# Mutating a minibinder against arylmalonate decarboxylase

The target was arylmalonate decarboxylase from Micromonospora.

Target sequence: MVETALGVIVPPANPTVEPELRRLLPARLRYHVARLPVVDGSLAHRLDRYAELLPETVATLRGLDLRATYVACTGCYYRPRHSDADRAAAERLGSPVVGAASAVRQVLDRLAARTLTLVSPYPDWLTEQAAAFWRATGRTVAEVVTVPGTGAIYDLASTTVGDTVHRVLDTLGTTAPDGHAVLLTGTGAPSLDVLDEVVPRSPVPVLSSNLAGAWQSMQAAGAAHLAAQSPSPALRHLAGVLAGPATTQIAGGPAGRKE

Starting binder: MTEEEAKEMLDEVEYLLDAIEEKLDLLKKMTDPDEQKEMIQEISYFLDVALYSITQLLKGAPQYKEKVEKMDEEYEKLDKEFNEIKEEISK

This is the structural model for those sequences.
Amino acid sequence: MVETALGVIVPPANPTVEPELRRLLPARLRYHVARLPVVDGSLAHRLDRYAELLPETVATLRGLDLRATYVACTGCYYRPRHSDADRAAAERLGSPVVGAASAVRQVLDRLAARTLTLVSPYPDWLTEQAAAFWRATGRTVAEVVTVPGTGAIYDLASTTVGDTVHRVLDTLGTTAPDGHAVLLTGTGAPSLDVLDEVVPRSPVPVLSSNLAGAWQSMQAAGAAHLAAQSPSPALRHLAGVLAGPATTQIAGGPAGRKE
Amino acid sequence: MTEEEAKEMLDEVEYLLDAIEEKLDLLKKMTDPDEQKEMIQEISYFLDVALYSITQLLKGAPQYKEKVEKMDEEYEKLDKEFNEIKEEISK
């Protein structure tokens, strides 16, 4: 019955996006992957080249009946040189493109999240670009927490990521103000185990790039109604919170305070 | 800071300052409030990255001090122009 398909663009060495999407997306929602080419050089150079290569990479998916395509590289969007590549890619495909940073921004807007704790697997310079990016959206980055072992972001263990998220939530405790969210940035840091544990239970919203990307891709594809069939408690919870118009959200907004 | 890191950061600052100038020219001509908001956010982001990079270069690349000080002057000019344009839009 459901014939909706998504595209997914993955950085060449990223080992996390596909396993996490398999757990996030309901089985009825098919997806097809194209990988960005291997690029030599520094991380900065590689991220900038990915933006340049995006239109031709999405072109390899042309001819599939895709309702939306998720670009699963958050660090790419923290690079100033990542210009209108998403729009060019959408024109090549004839269907919406959901960038990882745009997906996160849209979810944070719906949550009315004006203050962030940023959990970053990146080296210091890219972490600072991430913080600058979110500040420019009018948000306060109240704390930056680095995931240990950032020299090898694609080798991070899910338990290390999980321990970091638990420490952040323990530090915030009951003192976090309304409008605070924890953002785990980076599509390569394996986080879904901890997100499935904490997202349904935490009074402070916790979001990852892949969680937001999955949700916004389903929205863009007209498939948000399938979120209840997701294997992920985190995605099911997020979908329940975000149901309805942005100005009348039950959680995170004035309406939620009325019980 | 290594010589390679310094050269990458110099190239980035040069790109950012040129891009900010172009975006300010576009912002001056915009009339749609949603487009203005998005451009303001993007320019703010570019300015923040440029400032961080200039600061790191001044601390870690003394061999480029004169070049970076000229970049810092251009940054200040563009930041001032940005604030003036934002004030005009808010009238």

All structures and binding outcomes here are computational predictions, and none comes from an assay.

## L16I/E38S/S44E/Y52I

In the starting binder, L16 on helix 1 rested against the target's P80. On helix 2, E38 formed a salt bridge with target R105, S44 had no stable contact, and Y52 lay against target W125 and E128.

Predicted binding was much weaker, so the start remained the running best. I16 still met P80, but S38 lost the salt bridge, E44 found no partner, and I52 reached only E128. The binder also shifted on the target. Losing the charge pair and the aromatic contact with W125 could both have mattered.

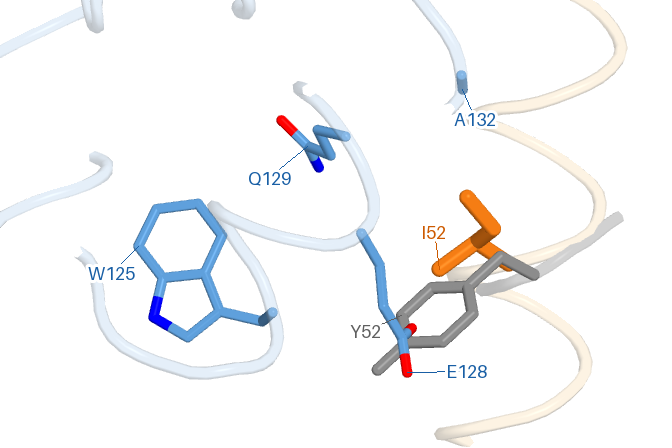
Y52I with target W125, E128, Q129 and A132, showing the old side chain in gray, the new one in orange and target residues in blue. Here and below, any dashes link polar atoms that lie close in one sampled model; some don't hold up in repeat predictions, and the text doesn't count them.

## V49A/Y52V

Both mutations shortened side chains on helix 2. V49 had touched the target's P80 and Q129, while Y52 covered W125 and E128.

Predicted affinity fell sharply, and the mutant was dropped. It could not be placed reliably on the target. Trimming two residues about a helical turn apart may have removed too much of the surface that seated the helix.

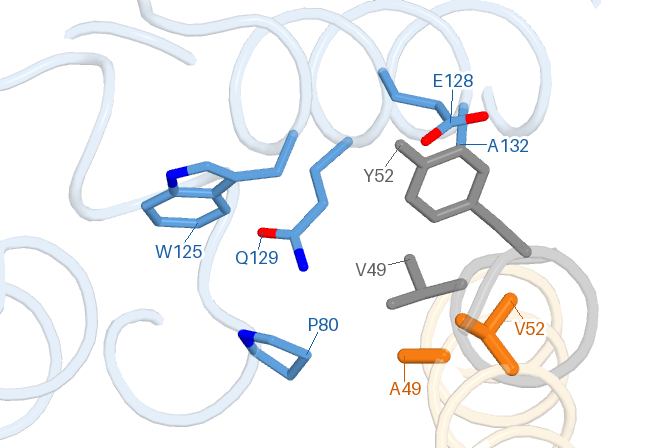
V49A/Y52V beside target P80, W125, E128, Q129 and A132.

## E12L/Y15R

On helix 1, E12 made a salt bridge with the target's R79 and a hydrogen bond with its Q129. Y15 leaned on target R81.

This pair gave far weaker predicted binding and was discarded. L12 touched P80 but could make neither polar interaction. R15 paired with the target's D48, yet also brought positive charge close to R79, and binder Q41 lost its hydrogen bond to target R105. Removing an acid and adding a base probably suited this arginine-bearing loop poorly.

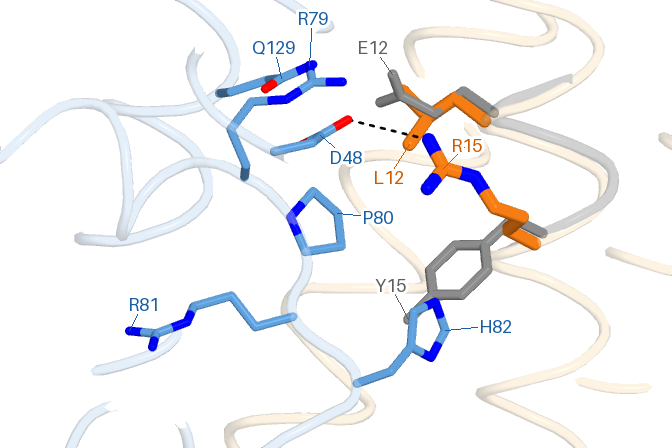
E12L/Y15R among target D48, R79, P80, R81, H82 and Q129.

## Y45E/Y52L

This mutant replaced two tyrosines on helix 2. Y45 hydrogen-bonded to the backbone of target Y78 and nestled among Y78, P80, A132 and F133. Y52 lay on W125 and E128.

Predicted affinity was lower, and the starting design stood. E45 touched F133 and A136 but lacked the backbone hydrogen bond, while L52 no longer reached W125. A charged carboxylate seems a poor substitute for a ring in such nonpolar surroundings, though either mutation could have contributed.

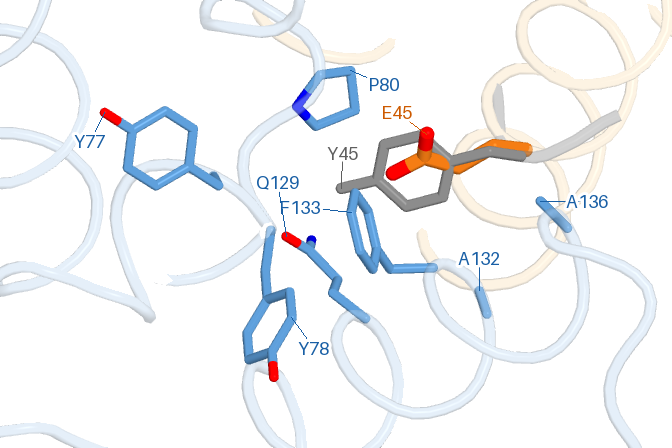
Y45E with target Y77, Y78, P80, Q129, A132, F133 and A136.

## Q41E/L47A

Q41, on helix 2, hydrogen-bonded to the target's R105 and touched its A136. L47, on the same helix, had no lasting contact with the target.

Predicted binding grew stronger, and this mutant became the running best. E41 formed a salt bridge with R105, while A47 stayed out of contact. Glutamate has nearly the shape of glutamine but adds a charge that complements arginine. That is the likelier explanation, although an indirect effect of L47A cannot be excluded.

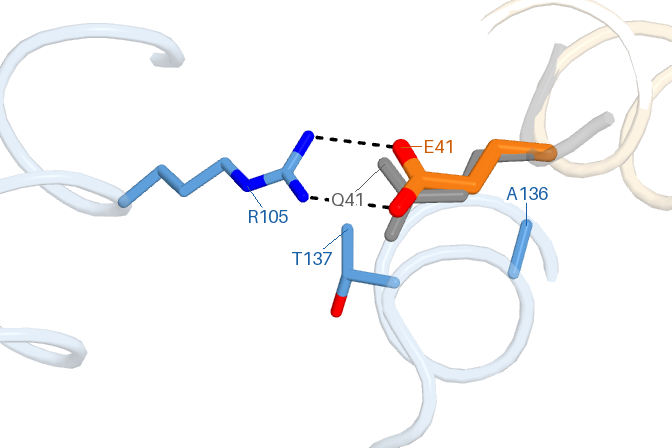
Q41E next to target R105, A136 and T137.

## K37R/F46M

In helix 2 of the running best, K37 had no regular partner on the target, and F46 pressed against target P80.

Predicted affinity was essentially unchanged, and neither mutation was kept. R37 found no partner either, and M46 preserved the P80 contact. Binder E42 lost a hydrogen bond to target S83, and binder V49 came away from P80, with no evident net cost. Position 46 apparently did not require a ring.

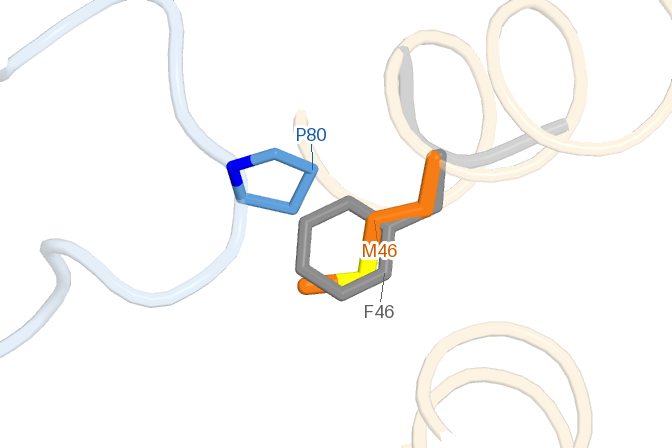
F46M beside target P80.

## E12V/D48T

Two binder acids were replaced here. E12 engaged the target's R79 and Q129, and the binder's D48, on helix 2, formed a salt bridge with target R135.

The result was much lower predicted affinity, leaving the running best in place. No dependable binding arrangement emerged. Neither valine nor threonine can form a salt bridge, so the mutant plausibly lost a charged anchor on each helix.

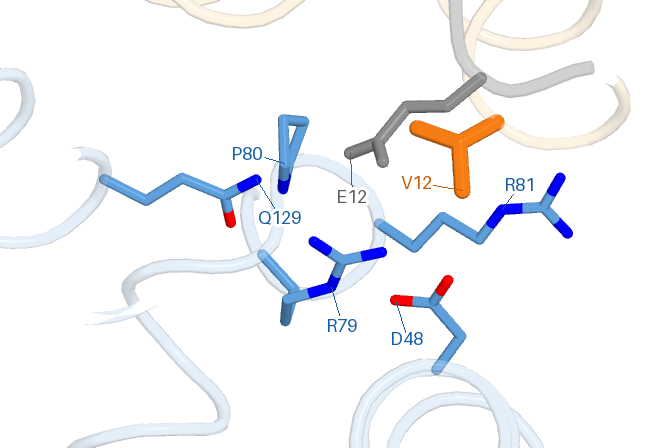
E12V with target D48, R79, P80, R81 and Q129.

## Y52W/S53E

These mutations were neighbours on helix 2. Y52 sat against the target's W125 and E128, whereas S53 made no consistent contact.

Predicted affinity rose, and both were carried into the new running best. W52 kept the same partners, and E53 gained a hydrogen bond to target Q129. The broader indole ring and the longer reach of glutamate may each have helped. The gain came despite binder E12 now lying near the like-charged D48 of the target.

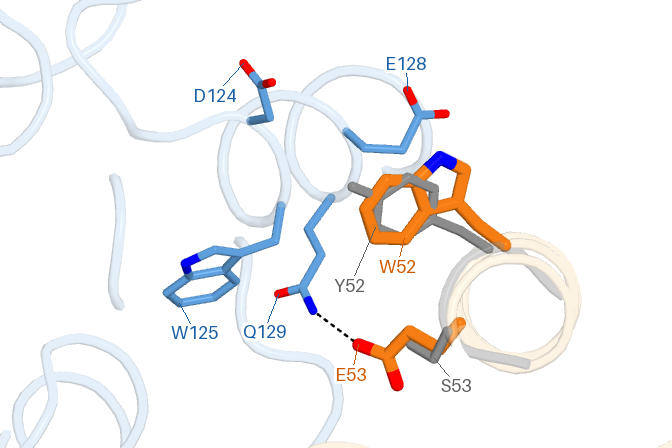
Y52W/S53E with target D124, W125, E128 and Q129.

## Y45E/V49L

Y45 still held the backbone of target Y78 and fitted among Y78, P80, A132 and F133. One turn along, V49 touched P80 and Q129.

Predicted binding weakened greatly, and the mutant was set aside. Its position on the target was too uncertain to assign contacts. As in the earlier Y45E mutant, a charge in place of the ring was a likely liability, and the larger leucine may have crowded the site.

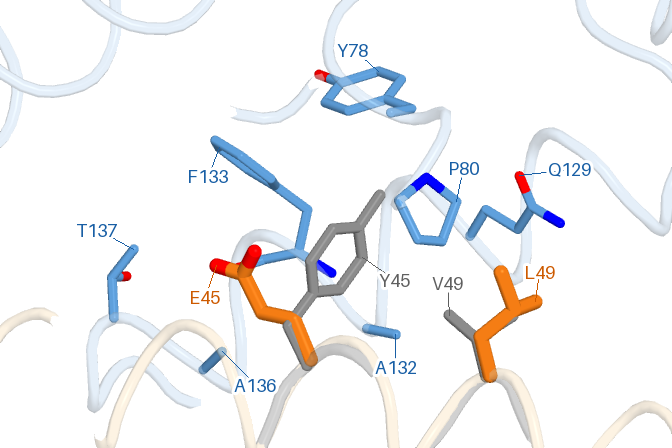
Y45E/V49L laid onto the earlier design's pose, with target Y78, P80, Q129, A132, F133, A136 and T137.

## S44T/W52Y

Binder S44 only grazed the target's A136. W52, returned here to tyrosine, lay against target W125 and E128.

With these mutations, predicted affinity was lower, so the running best held. T44 made fuller contact with A136 and Y52 kept the same partners, but the binder's D48 lost contact with target A132. The smaller ring may have supported the helix less well, though threonine's share was not tested separately.

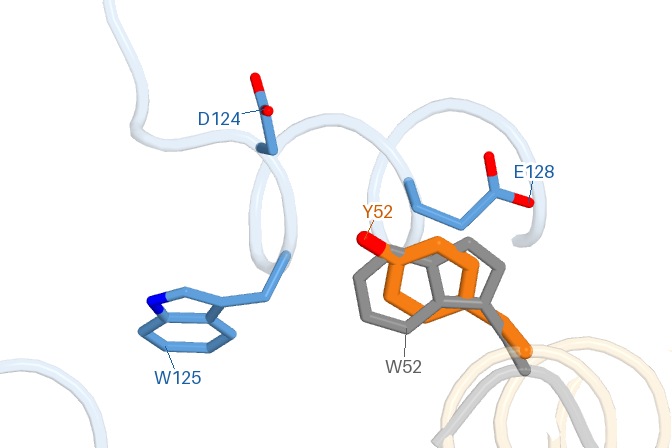
W52Y alongside target D124, W125 and E128.

## L16F/Y45M/F46Q/V49F

All of these binder positions touched the target's P80. Y45 also met Y78, A132 and F133, and V49 also met Q129.

Predicted binding was far weaker, and none of the mutations was retained. F16 and Q46 stayed on P80. M45 kept P80, A132 and F133 but lost Y78, including the backbone hydrogen bond, and F49 left P80 to lie on E128 and Q129. Binder E12 and E53 both lost their hydrogen bonds to Q129, suggesting that the bulky phenylalanine had disturbed that polar site.

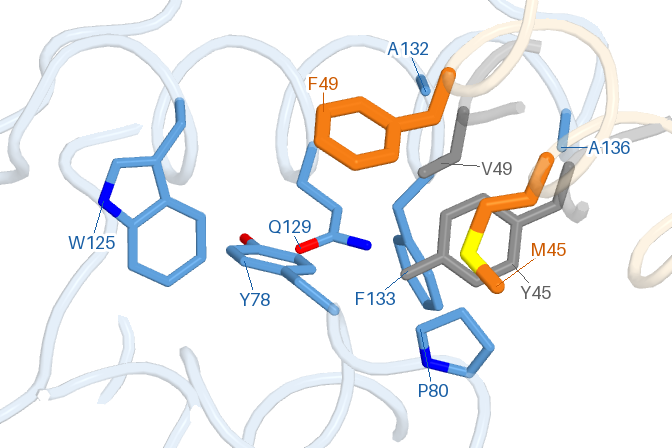
Y45M/V49F with target Y78, P80, W125, Q129, A132, F133 and A136.

## Y15W/S44T/F46L/E76K

Y15 rested on the target's R81, S44 brushed A136, and F46 touched P80. E76, on binder helix 3, had no stable target contact.

The combination produced stronger predicted binding and took over as the running best. W15 spanned both P80 and R81, T44 settled against A136, L46 kept P80, and K76 stayed out of contact. Tryptophan's wider face and threonine's extra methyl group are plausible contributors. Neither was isolated, however, and S44T had also appeared in a mutant with lower predicted affinity.

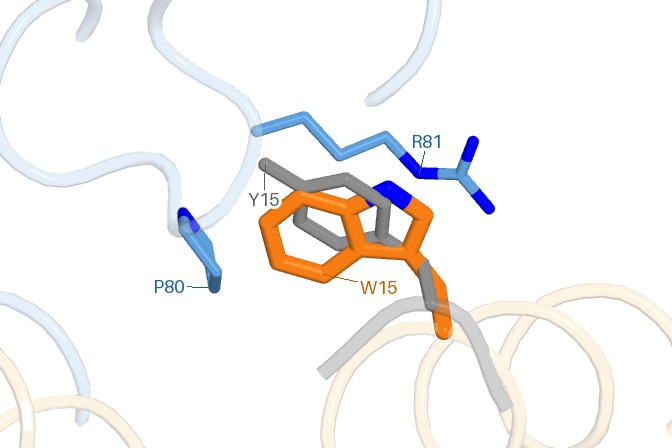
Y15W beside target P80 and R81.

## E8R/E12D/W15F/E41M

On helix 1, E8 hydrogen-bonded to target S42, and W15 covered P80 and R81. E12 engaged R79, P80 and Q129 while sitting near the target's D48. On helix 2, E41 paired with R105 and touched A136.

Predicted affinity dropped steeply, and the running best was unchanged. The mutant had no well-defined placement. It reversed one charge, removed another, shortened an acid and shrank a ring, so several interactions may have failed together.

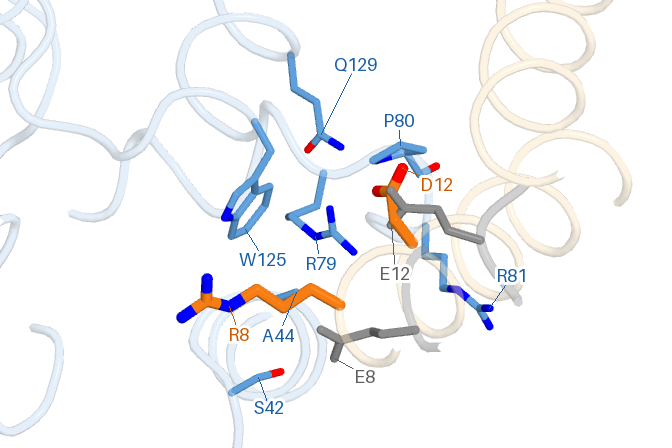
E12D and E8R laid onto the earlier design's pose, with target S42, A44, R79, P80, R81, W125 and Q129.

## L26I/T55K/G60Y/N83Q

These mutations were spread over the binder: L26 on helix 1, T55 and G60 on helix 2, and N83 on helix 3. None of those residues consistently touched the target.

Predicted binding stayed about level, and the mutant was not adopted. The replacements made no lasting target contacts either, which probably explains the lack of effect.

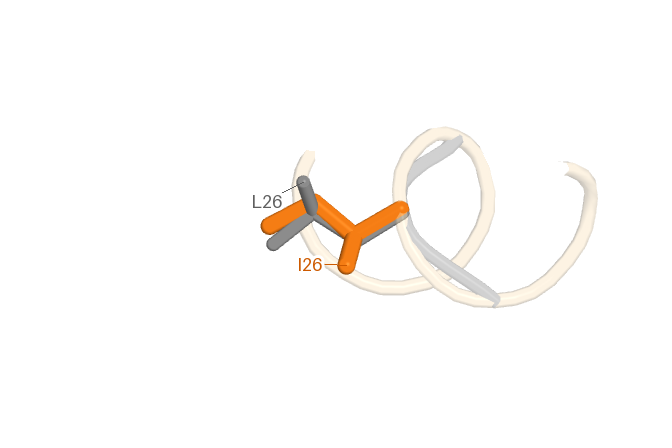
L26I, with the old binder laid onto the new pose and no target residue close enough to draw.

## The best design and what the predictions favor

The best design carried Y15W/Q41E/S44T/F46L/L47A/Y52W/S53E/E76K. Its predicted binding was much stronger than that of the start, and its interface was modelled with confidence.

Final binder: MTEEEAKEMLDEVEWLLDAIEEKLDLLKKMTDPDEQKEMIEEITYLADVALWEITQLLKGAPQYKEKVEKMDEEYKKLDKEFNEIKEEISK

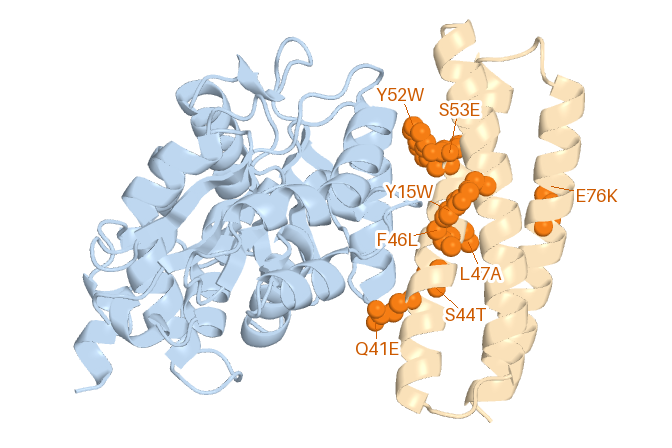
The whole final complex, with the target pale blue, the binder pale orange and side chains that differ from the start as orange spheres.

Because mutations came in groups, preferences at individual positions remain inferences. The predictions favor a nonpolar cluster around the target's P80, built from binder W15, L16, Y45, L46 and V49. Tyrosine suits position 45, where it can both pack against A132 and F133 and hydrogen-bond to the backbone of Y78 and R79. Valine appears the right size at 49, while 46 accommodates phenylalanine, methionine or leucine. Position 52 favors a large aromatic, with tryptophan covering target D124, W125 and E128, and threonine fits against A136 from position 44.

Around that cluster, the predictions favor acids facing the target's arginines: binder D11 with R81, E12 with R79, E41 with R105 and D48 with R135. Binder E12 and E53 add hydrogen bonds to target Q129, and E8 adds one to S42.

The changes to avoid are those that accompanied weaker predicted binding: removing these acids, placing positive charge near R79, replacing Y45, resizing V49, or putting an aliphatic side chain at 52.